The target was a bacterial cytotoxic translational repressor of a toxin-antitoxin stability system, with the sequence: MSKRDITFTKQAAKTLLKMPANSARTIRGKIDQLATDPASLANNVTELKGSDYSRLRVGDWRVIFTIDLVVLAIIEIGPRGGVYD

The starting binder was a nanobody (VHH), with the sequence: EVQLLESGGGEVQPGGSLRLSCAASGFTLSDYDMSWYRQAPGKQREWVSTINIFGDPYYAESVKGRFTISRDNAKNTLYLQMSSLRAEDTAVYYCAKNKVYRIGGPVPESEIDYWGQGTLVTVKP

In silico complex, binder last:
Amino acid sequence: MSKRDITFTKQAAKTLLKMPANSARTIRGKIDQLATDPASLANNVTELKGSDYSRLRVGDWRVIFTIDLVVLAIIEIGPRGGVYD
Amino acid sequence: EVQLLESGGGEVQPGGSLRLSCAASGFTLSDYDMSWYRQAPGKQREWVSTINIFGDPYYAESVKGRFTISRDNAKNTLYLQMSSLRAEDTAVYYCAKNKVYRIGGPVPESEIDYWGQGTLVTVKP
């Protein structure tokens, strides 16, 4: 299967840049997996009510995204709890 | 007020080297993905290279191993070091500011919000 293009908002890109390196590496790996085969992460994905957004759980981090057949767009990355849950 | 000013173009023999510079003003260069494109006579403009906000470089297949993209944040300047130049590298080279952040390339022109005026590179036959 072809891998989707991956894009980031400014917030998401900046958050990845500032987080601890091991966390960033893990999240980037899960994003690559999501871009290739979203079904493989279905147990960690929740569709958000009333929107096109979905949330991916990666340890203590949450990744908010939209996805279609061509593009995976990373909207926000943040720690568990609060607005991200 | 965003401005991108390319320099360093010129004539070179096959196998030669050139370094292109792009001085950025009106924004902090390291806050954005930045790209180089080129347009040869009679052809569509094509993506050459991008350095993303993480510092990861990406290259078109036609230039991998010969071109190196880099930046100097203190000077707010983007560079393209070109080596092993060939006749097919003859083109106007454009510095470009990306409005979209991404991992990997190629980068479509729809993701660019500002272009420089270009600098001509001629590789003699």

The site comprised a target strand (D5 to F8), adjoining loop residues (K3, T9) and a helical surface (K10, A13, K14, L16, L17, R28, D32). Initially, the binder's CDR3 lay along the strand, while I53 and F54 of its CDR2 rested on the helical surface. Binder D31, D56 and R102 formed salt bridges with target K14, R28 and D5, respectively. Residues are numbered sequentially along each chain, without an antibody numbering scheme. All structures and binding effects described here were computed, and none was measured.

## Round 1: V100I

The V100I variant was predicted to bind about as strongly as the starting design. Valine at this CDR3 position lay against target T7, and isoleucine did the same. The extra methylene group found no new partner, and the starting design remained the current lead.

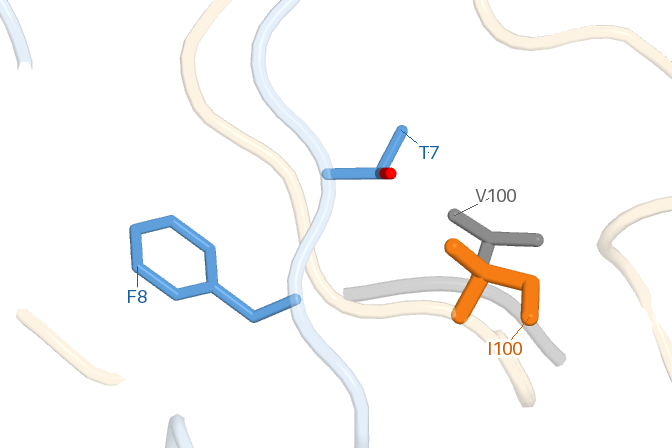
V100I beside target T7 and F8, with the old side chain in gray, the new one in orange and target residues in blue. Throughout, dashed lines are the polar contacts of just the one model drawn; the text goes by what most predictions agree on, which may be fewer bonds.

## Round 2: D31Q

The computed effect of D31Q was to weaken binding. In CDR1, D31 had formed a salt bridge with target K14, whereas the variant could not be placed reliably on the target. Glutamine can form hydrogen bonds but carries no charge, so the lost attraction to lysine was a plausible cause. D31 was retained.

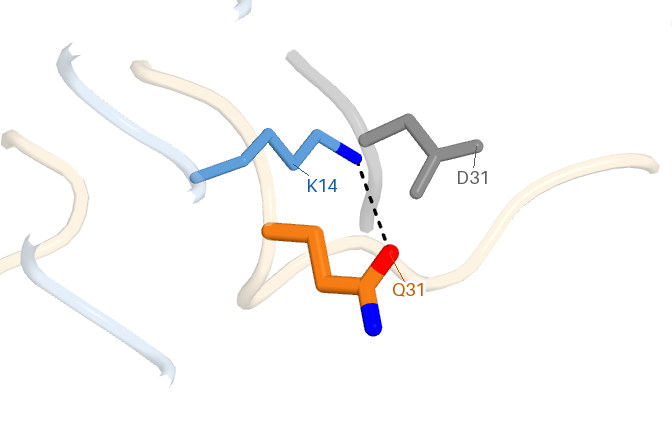
D31Q shown with target K14.

## Round 3: V100T+Y101I

With V100T+Y101I swapped in, the nanobody ended up a far stronger binder in the prediction. In CDR3, T100 gave up the valine's contact with target T7 and had no consistent partner. I101 preserved the tyrosine's backbone hydrogen bond to target F8 and its packing against F8, K10 and A13. Elsewhere, binder Y32 gained a hydrogen bond to target K10, and binder F54 came into contact with target F8.

A smaller side chain at 101 may have let the neighboring loops settle closer, although neither edit was tested alone and the gain belonged to the pair. This variant became the current lead.

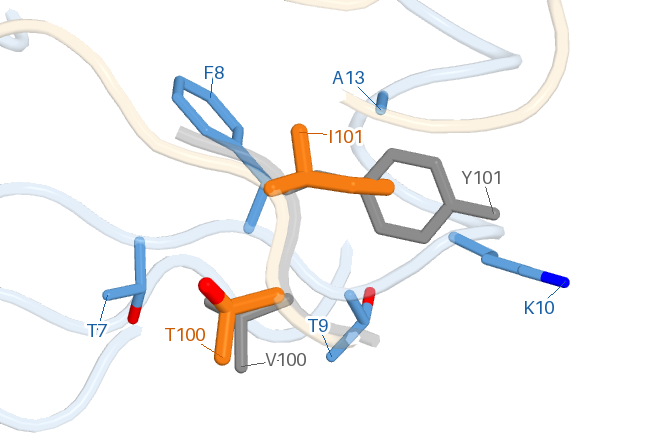
V100T+Y101I shown with target T7, F8, T9, K10 and A13.

## Round 4: Y32E+I101E

Bearing Y32E+I101E, the binder was expected to hold the target far less strongly than the current lead. Y32, in CDR1, had touched and hydrogen-bonded to target K10, while binder I101 had rested against target F8, K10 and A13. No dependable arrangement emerged for the variant. Glutamate might seem suited to a nearby lysine, but burying a charge beside F8 and A13 could have been costly. The two effects could not be separated, and both edits were dropped.

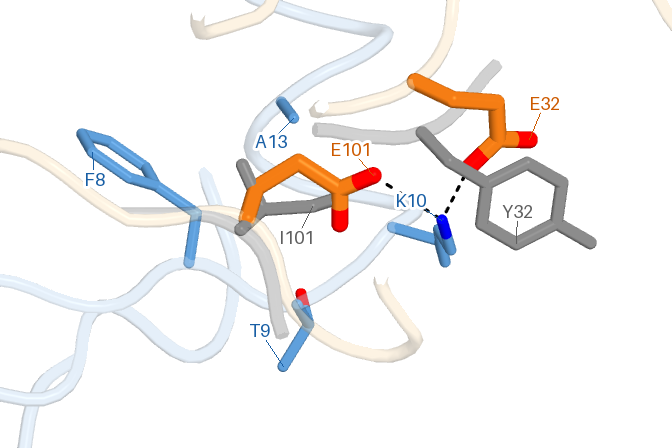
Y32E+I101E shown with target F8, T9, K10 and A13.

## Round 5: I103E

In mutant I103E, predicted target binding was enhanced. Like isoleucine, this CDR3 glutamate made a backbone hydrogen bond to target I6 and lay against I6 and F8. Its carboxylate added salt bridges to target K3 and R28, though it also approached the negatively charged target D32.

The methylene groups of glutamate apparently sufficed for packing. The contacts did not establish whether the gain came from the new charge or from a change in shape, such as losing isoleucine's branch next to the backbone. I103E was carried into the current lead.

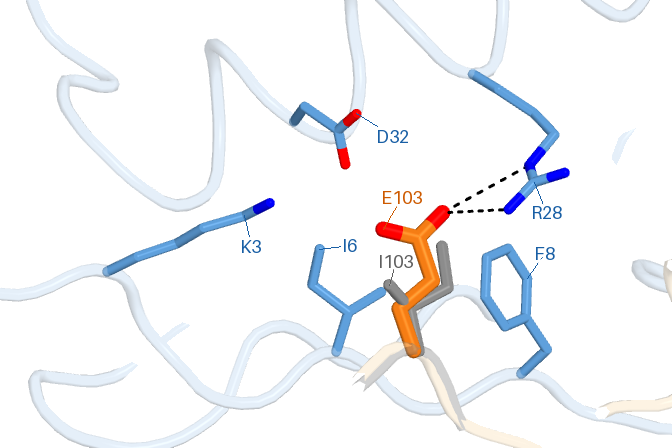
I103E shown with target K3, I6, F8, R28 and D32.

## Round 6: F54Y

The F54Y variant was predicted to bind far less strongly. F54 of CDR2 had nestled among target F8, A13, L16, L17 and R28, but with tyrosine the binding geometry became uncertain. The only addition was a hydroxyl group, which suggested that this largely nonpolar patch lacked either room or a hydrogen-bond partner for it. The current lead kept F54.

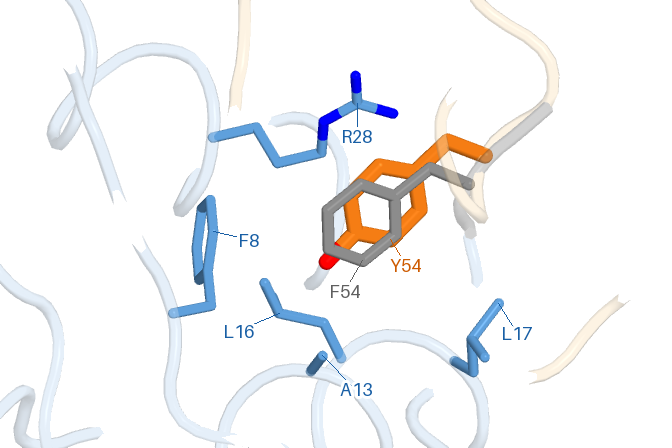
F54Y shown with target F8, A13, L16, L17 and R28.

## Round 7: I53L+R102E

What I53L+R102E did to modelled binding was to weaken it greatly. Binder I53 had contacted target A13 and L17 on the helical surface, and binder R102 had paired with target D5 on the strand. The variant yielded no trustworthy complex. Charge reversal at 102 would be expected to repel D5, but leucine's different branching at 53 may also have contributed. Neither edit was kept.

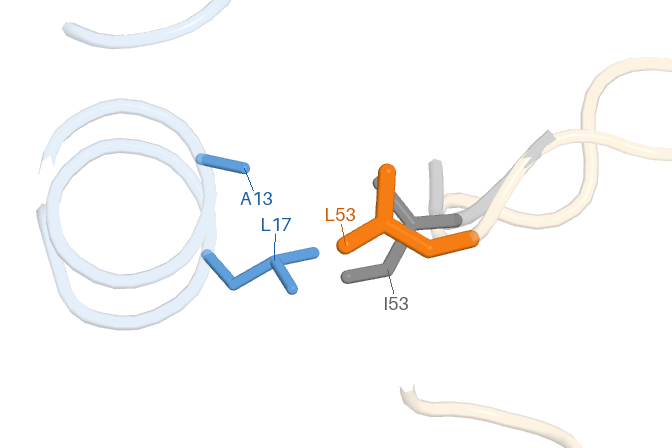
I53L shown with target A13 and L17, with the variant laid onto the earlier design's pose.

## Round 8: Y32M

With Y32M swapped in, the nanobody was predicted to bind much like the current lead. Methionine reproduced neither the tyrosine's hydrogen bond nor its packing with target K10, and the salt bridge from binder E103 to target K3 also disappeared. These contacts therefore seemed to offer little net benefit. The current lead was unchanged.

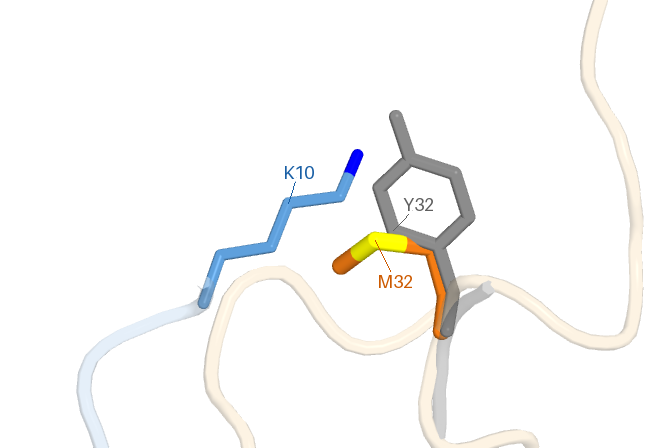
Y32M shown with target K10.

## Round 9: E103L

Bearing E103L, the binder engaged the target with roughly unchanged computed strength. Leucine kept the backbone hydrogen bond to target I6 and the packing against I6 and F8. It lost the salt bridges to target K3 and R28 but also removed the like charge near target D32, and binder F54 no longer touched R28.

Glutamate's attractions may thus have been largely offset by repulsion and the cost of shedding water. Both residues, unlike the original isoleucine, are unbranched at the β-carbon, a possible reason for their similar standing. E103 stayed in the current lead.

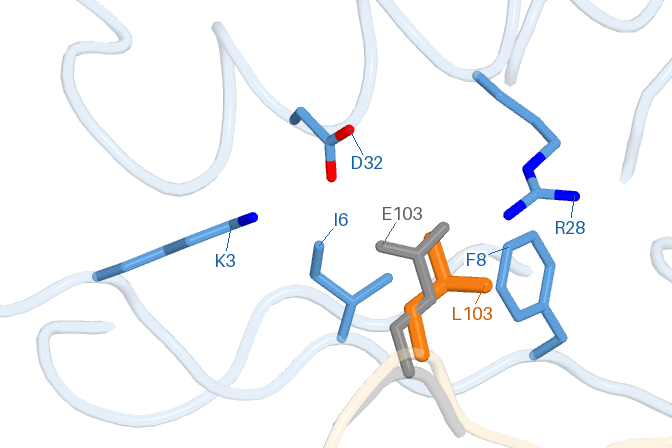
E103L shown with target K3, I6, F8, R28 and D32.

## Round 10: R102W

In mutant R102W, predicted binding was sharply diminished. The CDR3 arginine had formed a salt bridge with target D5, and the tryptophan variant could not be positioned with confidence. A rigid, neutral ring system presumably could not stand in for a flexible, positively charged side chain, and the edit was set aside.

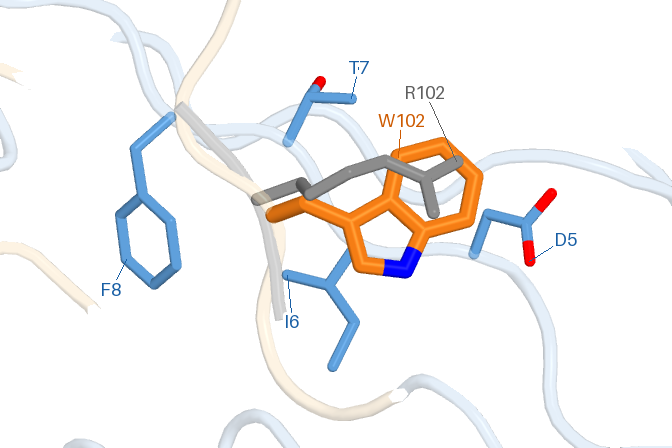
R102W shown with target D5, I6, T7 and F8.

## Round 11: I101L+E103Y

The I101L+E103Y variant was expected to bind far less strongly. Binder I101 and E103 had fastened CDR3 to the target strand through backbone hydrogen bonds to F8 and I6, with E103 also bridging to target K3 and R28. The variant's placement was too uncertain to assign contacts. Altered branching at 101, a bulky ring at 103, or both might have disturbed the strand pairing. The current lead stood.

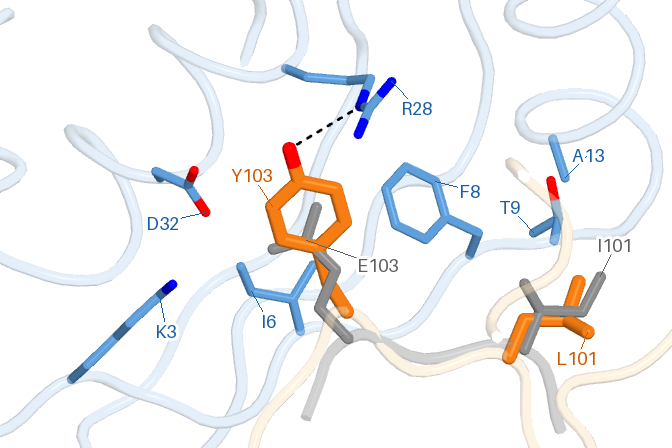
I101L+E103Y shown with target K3, I6, F8, T9, A13, R28 and D32.

## Round 12: R102T

The modelled effect of R102T was to weaken binding severely. Threonine is short and uncharged, and so could not reproduce arginine's salt bridge with target D5, and no reliable bound structure was obtained. Since a small polar residue fared poorly, as tryptophan had, the missing charge seemed a better explanation than bulk. R102 was retained.

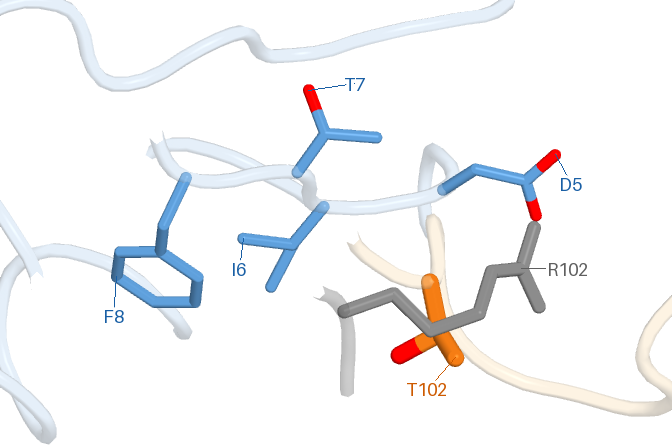
R102T shown with target D5, I6, T7 and F8, with the variant superimposed on the earlier design's pose.

## Round 13: Y32H

Swapping in Y32H left predicted binding about level with the current lead. Although histidine is aromatic and can form hydrogen bonds, it did not take over the tyrosine's interactions with target K10 or settle against anything else on the target. Their loss again appeared to cost little, and the edit was not adopted.

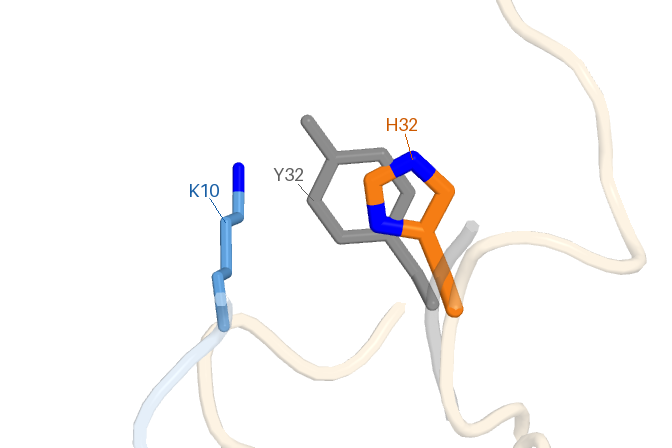
Y32H shown with target K10.

## Round 14: Y32L

Bearing Y32L, the binder was computed to hold the target with essentially unchanged strength. Leucine made no lasting contact where tyrosine had met target K10, and binder E103 lost its salt bridge to target K3. This echoed the methionine result and suggested a tolerant position. The current lead remained as it was.

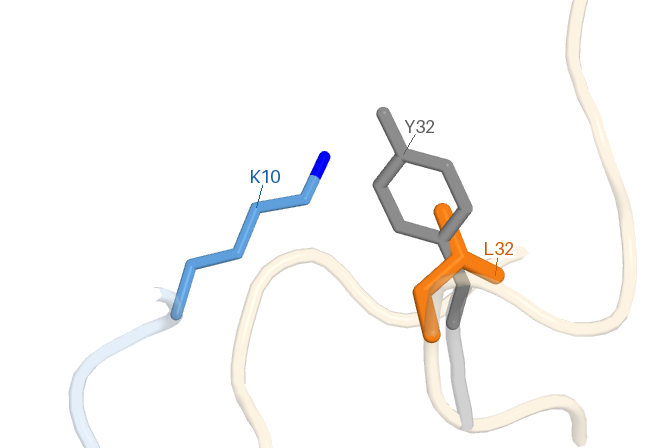
Y32L shown with target K10.

## Round 15: R102M

In mutant R102M, modelled binding was greatly diminished. The salt bridge to target D5 was gone, and methionine only grazed target I6 and T7. Methionine offers much of arginine's length and flexibility without its charge, which supported the inference that this position depended on the ion pair. The edit was discarded.

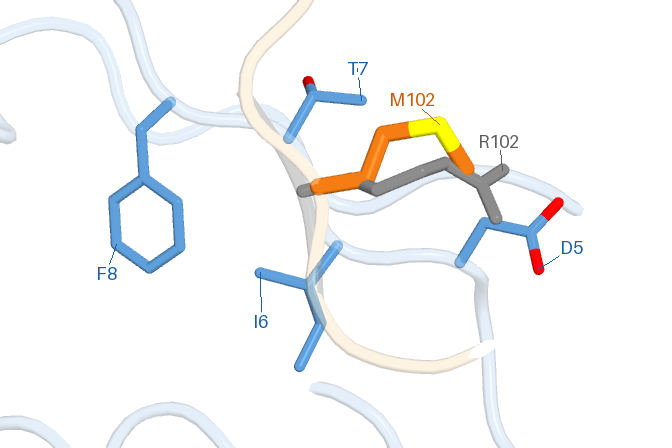
R102M shown with target D5, I6, T7 and F8.

## Round 16: Y32G

The Y32G variant was predicted to bind more strongly. Glycine gave up the tyrosine's hydrogen bond and packing with target K10 and made no persistent contact of its own, while binder E103 lost its bridge to target K3. The contacts did not explain the gain. Because methionine, histidine and leucine had also released K10 without benefit, glycine's minimal size or backbone freedom may have helped CDR1. This variant became the current lead.

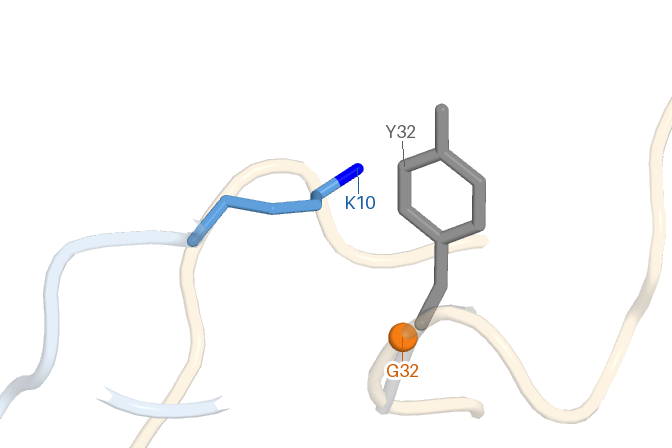
Y32G shown with target K10.

## The resulting design and the target's preferences

The best design overall carried Y32G+V100T+Y101I+I103E. Its interface was modelled with confidence, and it was predicted to bind far more strongly than the start.

Its sequence was: EVQLLESGGGEVQPGGSLRLSCAASGFTLSDGDMSWYRQAPGKQREWVSTINIFGDPYYAESVKGRFTISRDNAKNTLYLQMSSLRAEDTAVYYCAKNKTIREGGPVPESEIDYWGQGTLVTVKP

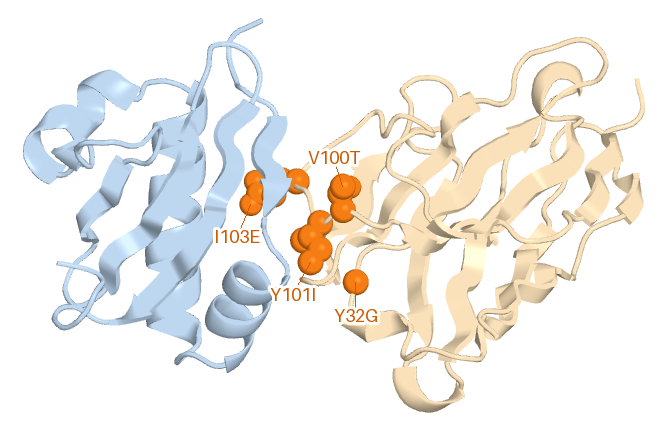
The whole final complex, with the target in pale blue, the binder in pale orange and the side chains that differ from the start as orange spheres.

The predictions favored a CDR3 paired with the target strand through backbone hydrogen bonds from binder positions 101 and 103. Isoleucine at 101, introduced together with threonine at 100, suited the surface around target F8 and A13. Position 103 did best with a side chain that packed against target I6 and F8, with glutamate and leucine serving about equally. On the helical surface, binder I53 and F54 supplied nonpolar packing.

Around this core, the favored designs matched the target's charges, with binder R102 facing D5, binder D31 facing K14 and binder D56, which was never varied, facing R28. Binder position 32 needed no target contact and did best as glycine. The predictions argued against removing the charge at 31 or 102 and against adding a hydroxyl at 54. Glutamate at 32 or 101, leucine at 53 or 101 and tyrosine at 103 also warranted caution, although each was seen only within an unfavorable pair of edits.